The starting design is a 120-residue nanobody modelled against a cold-shock domain (CSD)-containing protein. All structures and binding outcomes described here come from prediction, and none has been measured.

Target sequence: MAKGTVKWFNPTKGYGFIQPSNGGKDVFVHISAVEKAGLSTLNEGQSVEYEEVANRGKTSAENLKV

Starting nanobody: EVQLVESGGGVVQPGGSLRLSCAASGFTMEGEIMYWYRQAAGIERELIARIVSAGSILYVDSVKGRFTISRDNSENTMYLQMNSLRAEDTGLYYCAKLEYEGGSSAYDIWGQGTLVTVSS

Structure prediction before any mutation:
């Protein structure tokens, strides 16, 4: 699992981005992954563990743990 | 190439109903974040509904209880069922798809819109 910090999340638009702890490109996070983790939103600066998952050539964060 | 084509707009009386469709091509709609927006004359486009899945739907207060967003993944089509229409619902209705790229880059891809006019 990777570690990162929530850069921002917009629950109205249903997505946000996580800044990886190791540097590199920010990782897209879908509200469905947030809801699967039992959460309604993510907060800027929140620490999170996640799995990078590729789908249709695009990477997103899944299996979130806070 | 991603395309979205809205249809089902028209002229209806106040209290009437319309069902809008958004047919998608160039991508699989299942699992994507999809939106309905509307734009009245002299106003910026406003988000009115968002769907991620059947269990993850958002409506703005002005349409709650009157509009229902849905998606038929086998038809690759999103719908907006509009009931109890009011004059203030008049406008151009757009569907949109969220598109994202790495590095915090995300934007909406839009259809051309379908016109809804609510007047007697």
């Amino acid at each position: 699992m990777a570690k990162g910090t929530v850069k921002w999340f917009n629950p109205t638009k249903g997505y946000g981005f996580i800044q990886p702890s190791n540097g590199g490109k920010d990782v897209f996070v879908h509200i469905s992954a947030v809801e699967k983790a039992g959460l309604s939103t993510l907060n800027e600066g929140q620490s999170v563990e996640y799995e990078e998952v590729a789908n249709r050539g695009k990477t997103s964060a899944e299996n979130l743990k806070v | 190439e991603v395309q979205l084509v809205e249809s089902g707009g028209g002229v209806v009386q106040p209290g009437g109903s319309l069902r809008l469709s958004c047919a998608a091509s160039g991508f699989t709609m299942e699992g994507e974040i999809m939106y309905w927006y509307r734009q009245a004359a002299g106003i910026e486009r406003e988000l009115i509904a968002r769907i991620v899945s059947a269990g993850s739907i958002l409506y703005v207060d002005s349409v709650k209880g009157r509009f229902t967003i849905s998606r038929d993944n086998s038809e690759n089509t999103m719908y907006l069922q509009m009931n109890s229409l009011r004059a203030e619902d008049t406008g151009l209705y757009y569907c949109a798809k969220l598109e994202y790229e790495g590095g915090s880059s995300a934007y909406d891809i839009w259809g051309q819109g379908t016109l809804v006019t609510v007047s007697s």

Residues are numbered sequentially along each chain, not by an antibody scheme. The binder's CDR3 lies across the target's aromatic strands, with Leu98, Tyr100 and Ala106 covering target Tyr15, Phe17 and Phe28. Salt bridges join binder Glu99 to target Lys58 and binder Asp108 to target Lys13. Binder Tyr35 (CDR1) and Arg50 (CDR2) hydrogen-bond to the backbone of the target's Pro11–Lys13 loop, while binder Ile33 and Val52 rest against target His30. Each variant is made from, and compared with, the best design so far, called the incumbent.

## Variant 1: position 104

Mutating CDR3 serine 104 to asparagine is predicted to be neutral. A hydrogen bond to target Asp26 gives way to packing against Asp26 and Phe17, and binder Glu32 loses its salt bridge to target Arg56. The changes appear to balance, and the starting design remains the incumbent.

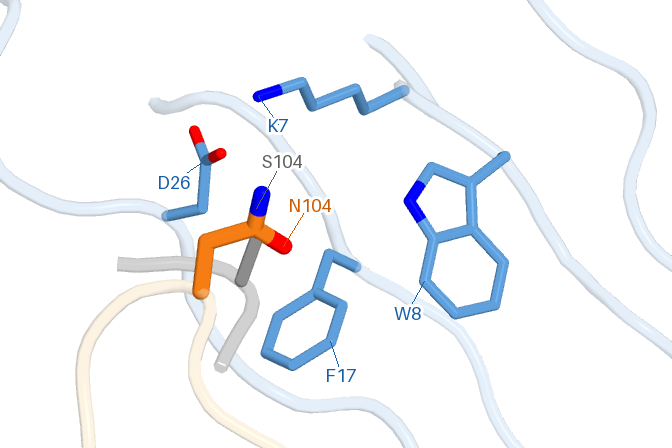
Serine 104 (gray, old side chain) to asparagine (orange, new side chain), with target Lys7, Trp8, Phe17 and Asp26 in blue. Here and below, any dashes link polar atoms that lie close in one sampled model; the text follows the consensus of the predictions, so the two can differ.

## Variant 2: positions 105 and 108

With serine 105 to tyrosine and aspartate 108 to tryptophan, both in CDR3, the modelled interface deteriorates. Tyr105 only grazes target Phe17, as serine did, and Trp108 trades the salt bridge with target Lys13 for a marginal contact. Binder Tyr37 also loses its hydrogen bond to that lysine. The added rings seem to bury too little surface to repay these losses.

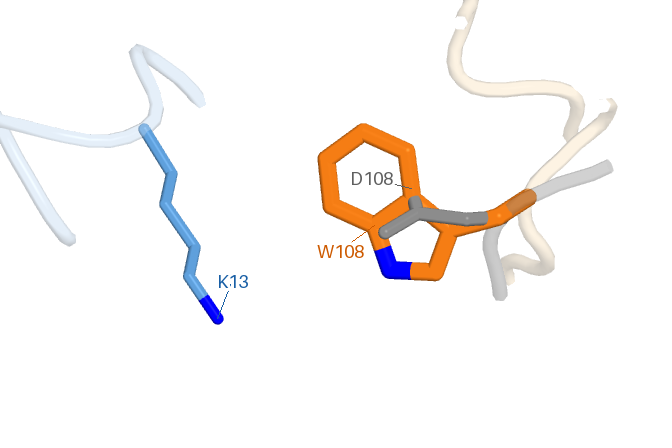
Aspartate 108 to tryptophan, beside target Lys13.

## Variant 3: position 100

Changing CDR3 tyrosine 100 to glutamine is predicted to stabilize the complex. Glutamine preserves the packing against target Phe28 and Lys58 and the backbone hydrogen bond to Lys58, and adds a hydrogen bond to the backbone of target Thr59. Binder Gly103 now forms a main-chain hydrogen bond with target Phe28. The slimmer side chain may let CDR3 settle against the strand, outweighing the loss of the links from binder Glu32 to target Arg56 and binder Ser104 to target Asp26. This variant becomes the incumbent.

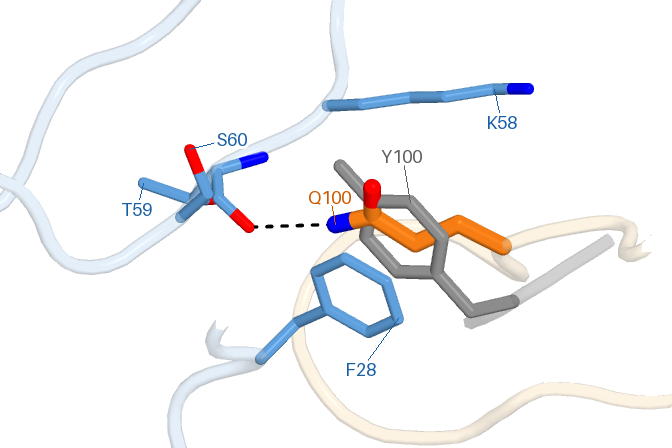
Tyrosine 100 to glutamine, with target Phe28, Lys58, Thr59 and Ser60.

## Variant 4: positions 35 and 98

Tyrosine 35 to phenylalanine in CDR1, together with leucine 98 to phenylalanine in CDR3, is predicted to be strongly deleterious. The binder can no longer be placed reliably, so its new contacts are unknown. Phe35 lacks the hydroxyl that bonded to the backbone of target Lys13, and Phe98 may fit poorly against target Tyr15 and Phe28. Either could be responsible.

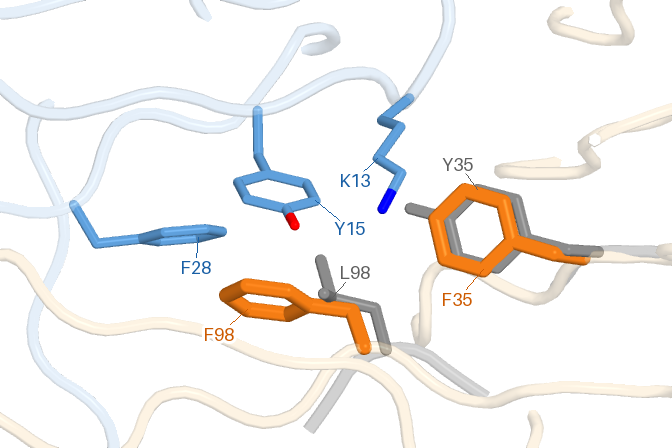
Tyrosine 35 and leucine 98 each to phenylalanine, with target Lys13, Tyr15 and Phe28.

## Variant 5: positions 100 and 106

A variant carrying glutamine 100 to aspartate and alanine 106 to leucine in CDR3 is predicted to bind much more weakly. Leu106 extends beyond target Tyr15 to Phe17 and Phe28, but Asp100 retains only packing against target Lys58, and the main-chain bond from binder Gly103 disappears. A short, charged side chain plausibly suits the site beside Phe28 poorly, although the leucine could also be displacing the loop.

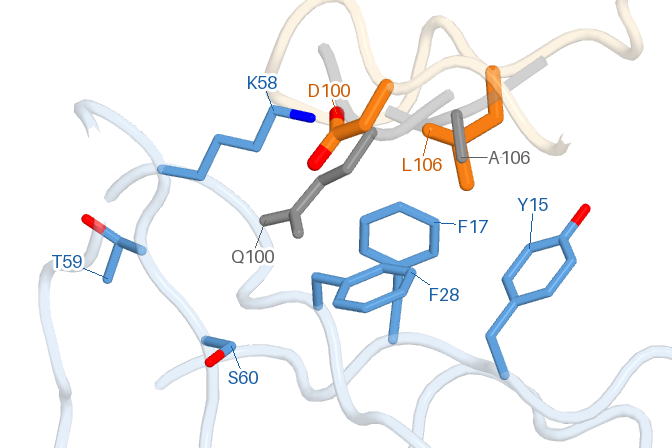
Glutamine 100 to aspartate and alanine 106 to leucine, with target Tyr15, Phe17, Phe28, Lys58 and Thr59.

## Variant 6: positions 50 and 106

Arginine 50 to threonine in CDR2 and alanine 106 to tryptophan in CDR3 are together predicted to destabilize the complex severely. No dependable binding geometry emerges. Threonine is probably too short to reproduce the arginine's hydrogen bonds to the backbone of target Pro11 and Thr12, and tryptophan may overfill the space beside target Tyr15.

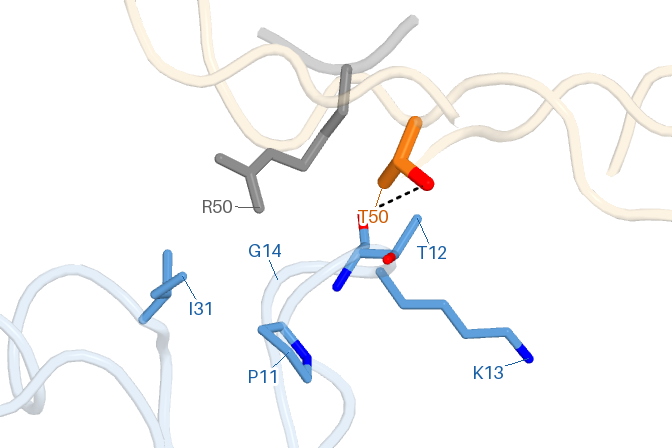
Arginine 50 to threonine, with target Pro11, Thr12, Lys13, Gly14 and Ile31.

## Variant 7: positions 99 and 103

Predicted binding is essentially unchanged by glutamate 99 to aspartate with glycine 103 to serine, both in CDR3. The shorter acid still reaches target Lys58, while Ser103 preserves the main-chain bond with target Phe28 and adds contact with Thr59. The pair seems tolerated because the existing interactions survive, but it is not carried forward.

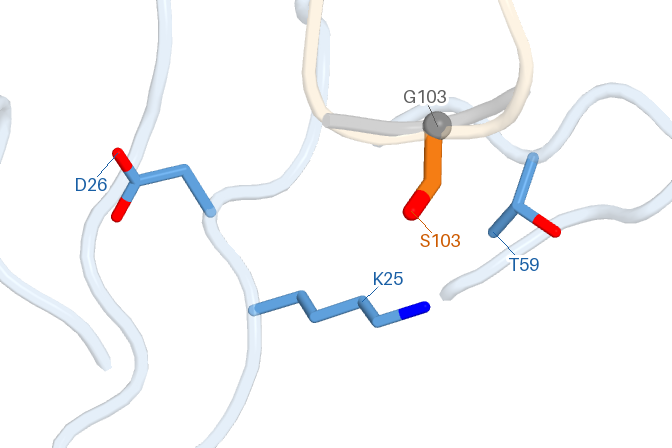
Glycine 103 to serine, with target Lys25, Asp26 and Thr59.

## Variant 8: positions 58 and 108

When leucine 58 to alanine in CDR2 is combined with aspartate 108 to tyrosine in CDR3, the modelled interface improves. Ala58 still meets target Thr12, whereas Tyr108 gives up the salt bridge and only brushes target Lys13 and Tyr15. Binder framework residue Leu47 gains contact with Lys13, but binder Tyr37 loses its hydrogen bond there, and Ile33 and Arg50 lose some packing. These contacts do not explain the gain. Both mutations enter the incumbent.

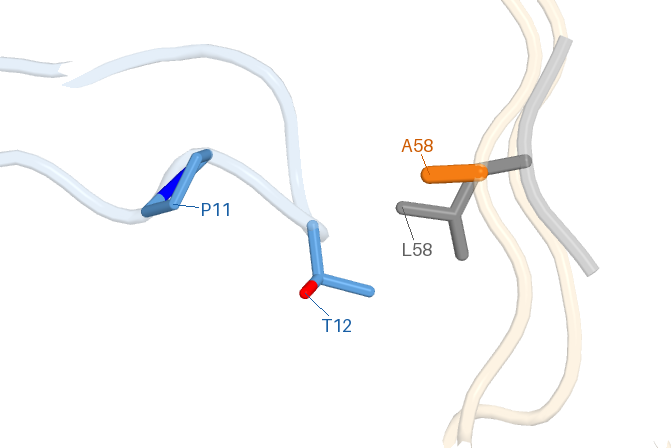
Leucine 58 to alanine, with target Pro11 and Thr12.

## Variant 9: positions 100 and 108

Reverting glutamine 100 to tyrosine and tyrosine 108 to aspartate is predicted to be deleterious. The salt bridge to target Lys13 returns, and Tyr100 hydrogen-bonds to target Lys58 and Thr59. However, it no longer packs against Lys58, binder Gly103 loses its bond with target Phe28, and binder Ser104 leaves target Lys25. This suggests that the seating of CDR3 matters more than the restored charge pair.

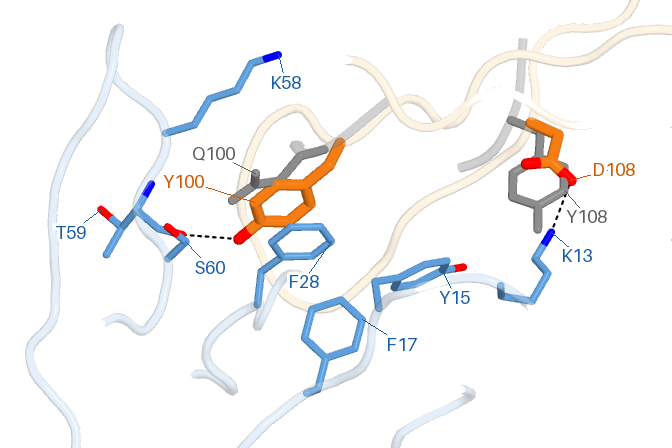
Glutamine 100 to tyrosine and tyrosine 108 to aspartate, with target Lys13, Tyr15, Phe28, Lys58 and Thr59.

## Variant 10: positions 102 and 103

With glycine 102 to asparagine and glycine 103 to leucine in CDR3, the nanobody is predicted to bind more weakly. Gly102 lay loosely along target Gly57–Thr59 and Gly103 bonded to target Phe28, but neither replacement holds a persistent contact. The larger side chains may disfavor the turn that brings the two backbones together.

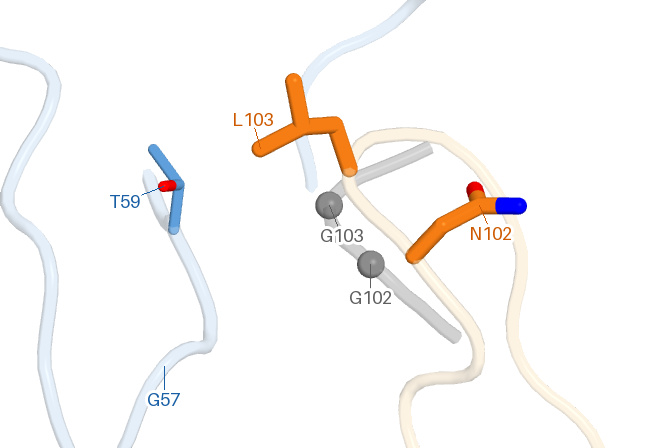
Glycine 102 to asparagine and glycine 103 to leucine, with target Gly57 and Thr59.

## Variant 11: positions 104 and 108

Serine 104 to aspartate plus tyrosine 108 to tryptophan, both in CDR3, makes the modelled interface deteriorate sharply. The binder's placement becomes uncertain. In the incumbent, Ser104 lies against target Lys25 and hydrogen-bonds to the backbone of Asp26, whose acidic side chain might repel an aspartate. The tryptophan's share of the effect cannot be separated.

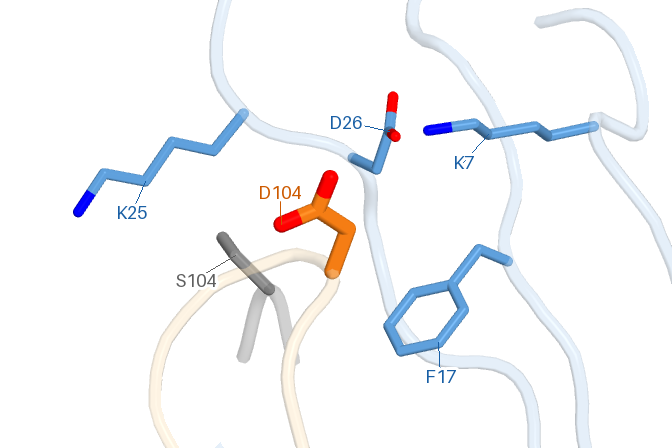
Serine 104 to aspartate, with target Lys7, Phe17, Lys25 and Asp26.

## Variant 12: positions 33 and 103

Isoleucine 33 to glutamate in CDR1, paired with glycine 103 to leucine in CDR3, is predicted to destabilize the complex greatly. The prediction settles on no reliable arrangement. Glutamate puts a charge where a hydrophobic side chain covered target His30, probably at a desolvation cost, and Leu103 may again prevent the main-chain bond with target Phe28.

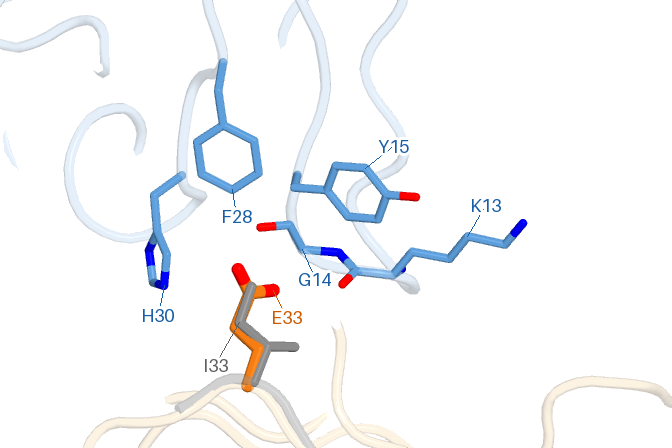
Isoleucine 33 to glutamate, with the variant superimposed on the incumbent's pose beside target Lys13, Gly14, Tyr15, Phe28 and His30.

## Variant 13: positions 31 and 106

The combination of glycine 31 to tyrosine in CDR1 and alanine 106 to isoleucine in CDR3 is predicted to be deleterious. Gly31 skimmed target His30, while Tyr31 finds no lasting partner. Ile106 reaches target Phe17 and Phe28 as well as Tyr15, but binder Lys97 now lies close to target Lys58. Repulsion between the lysines may offset the added packing, though neither mutation is isolated.

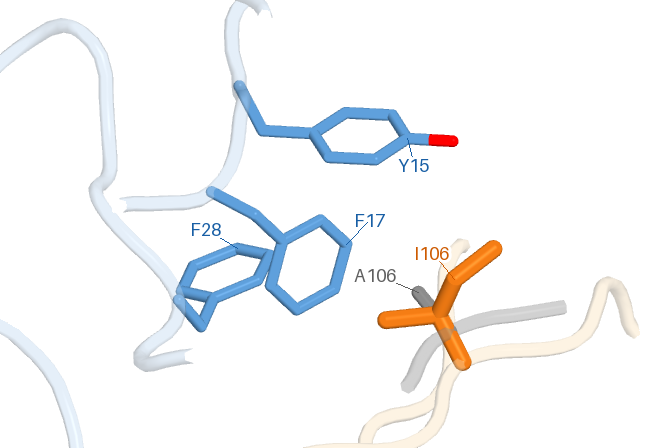
Alanine 106 to isoleucine, with target Tyr15, Phe17 and Phe28.

## Variant 14: position 103

Glycine 103 to glutamate, alone in CDR3, yields a nanobody predicted to bind more weakly. The main-chain bond with target Phe28 is replaced by glancing contacts around Lys25, Asp26 and the neighboring strands, and binder Ser104 loses its packing against Lys25. As with leucine, a long side chain here seems incompatible with close backbone pairing.

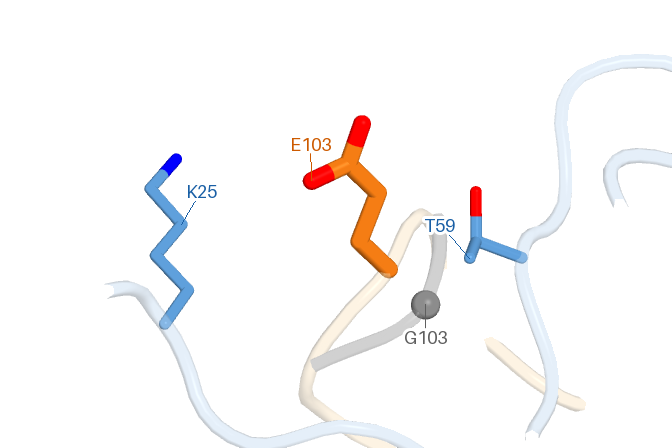
Glycine 103 to glutamate, with target Lys25 and Thr59.

## Variant 15: positions 56 and 108

After serine 56 to threonine in CDR2 and tyrosine 108 to leucine in CDR3, the modelled interface deteriorates. Thr56 keeps a faint contact with target Ile31 but not with Glu35, Leu108 drops the tyrosine's light contacts with target Lys13 and Tyr15, and binder Ala58 comes away from target Thr12. Small peripheral losses may be adding up.

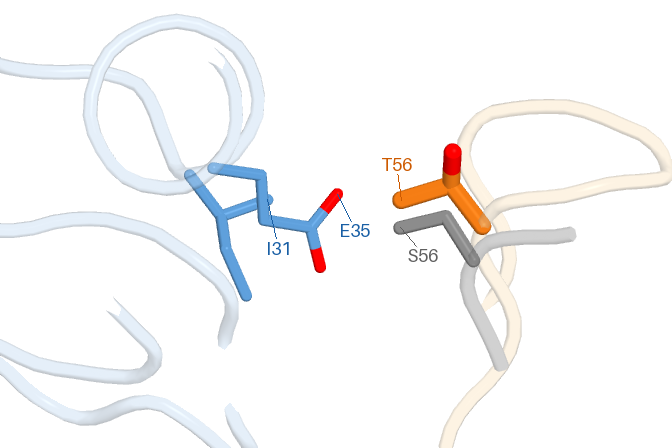
Serine 56 to threonine, with target Ile31 and Glu35.

## Variant 16: position 35

The single CDR1 mutation tyrosine 35 to lysine is predicted to be strongly deleterious. No trustworthy model of the complex results. Tyrosine lay against target Lys13 and hydrogen-bonded to its backbone. Lysine removes both ring and hydroxyl and would bring like charges together, any of which could contribute.

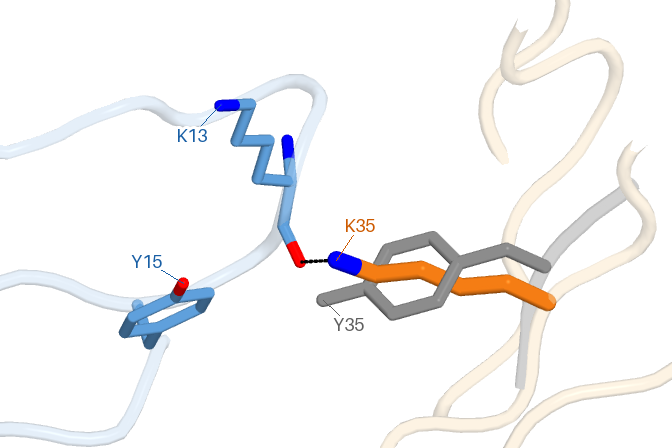
Tyrosine 35 to lysine, with target Lys13 and Tyr15.

## Variant 17: positions 52 and 106

With valine 52 to isoleucine in CDR2 and alanine 106 to valine in CDR3, the nanobody is predicted to bind more tightly. Ile52 maintains the contact with target His30, and Val106 adds target Phe28 to the existing contact with Tyr15. Modest hydrophobic growth probably fills space without disturbing the loops, although the gain cannot be assigned to either mutation alone. Both are carried forward.

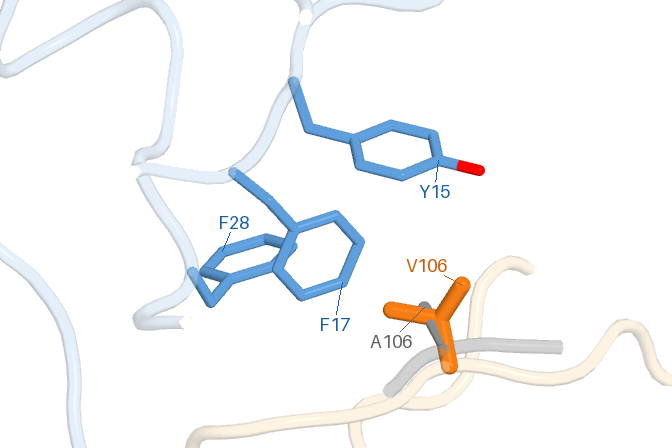
Alanine 106 to valine, with target Tyr15, Phe17 and Phe28.

## The final design

Variant 17 is the best design overall. It has a confidently modelled interface and is predicted to bind far more tightly than the starting nanobody. It carries valine 52 to isoleucine, leucine 58 to alanine, tyrosine 100 to glutamine, alanine 106 to valine and aspartate 108 to tyrosine.

Final sequence: EVQLVESGGGVVQPGGSLRLSCAASGFTMEGEIMYWYRQAAGIERELIARIISAGSIAYVDSVKGRFTISRDNSENTMYLQMNSLRAEDTGLYYCAKLEQEGGSSVYYIWGQGTLVTVSS

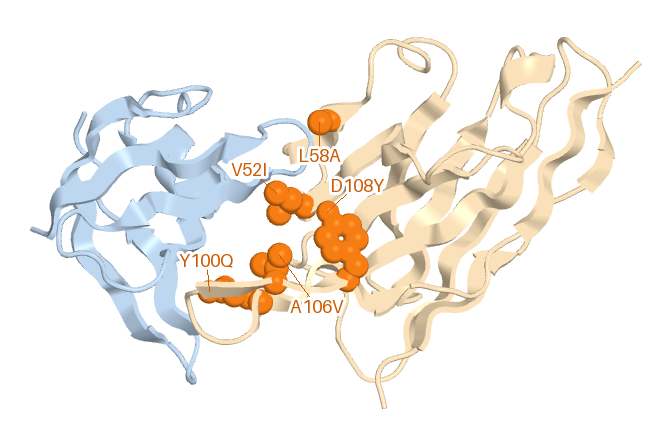
The final complex, with the target in pale blue, the binder in pale orange and side chains that differ from the start as orange spheres.

## What the predictions favor

The predictions favor moderately sized aliphatic side chains over the target's aromatic surface: binder Leu98 and Val106 on target Tyr15 and Phe28, and binder Ile33 and Ile52 on target His30. At the target's Pro11–Lys13 loop, they favor side chains that donate hydrogen bonds to the backbone, namely binder Tyr35 and Arg50, with the more direct evidence for Tyr35. Alanine suffices at binder position 58 when paired with Tyr108, and the salt bridge from position 108 appears dispensable.

They also favor a CDR3 that lies close to the target's strands. This calls for glutamine at binder position 100, glycine or serine at 103 to pair with the backbone of target Phe28, a small uncharged polar residue at 104, and an acid at 99 facing target Lys58.

The clearest changes to avoid in the binder are lysine at 35 and long side chains at 103. Acids at 33, 100 or 104 and residues larger than valine at 106 also accompany weaker predicted binding, although each appears only alongside another mutation.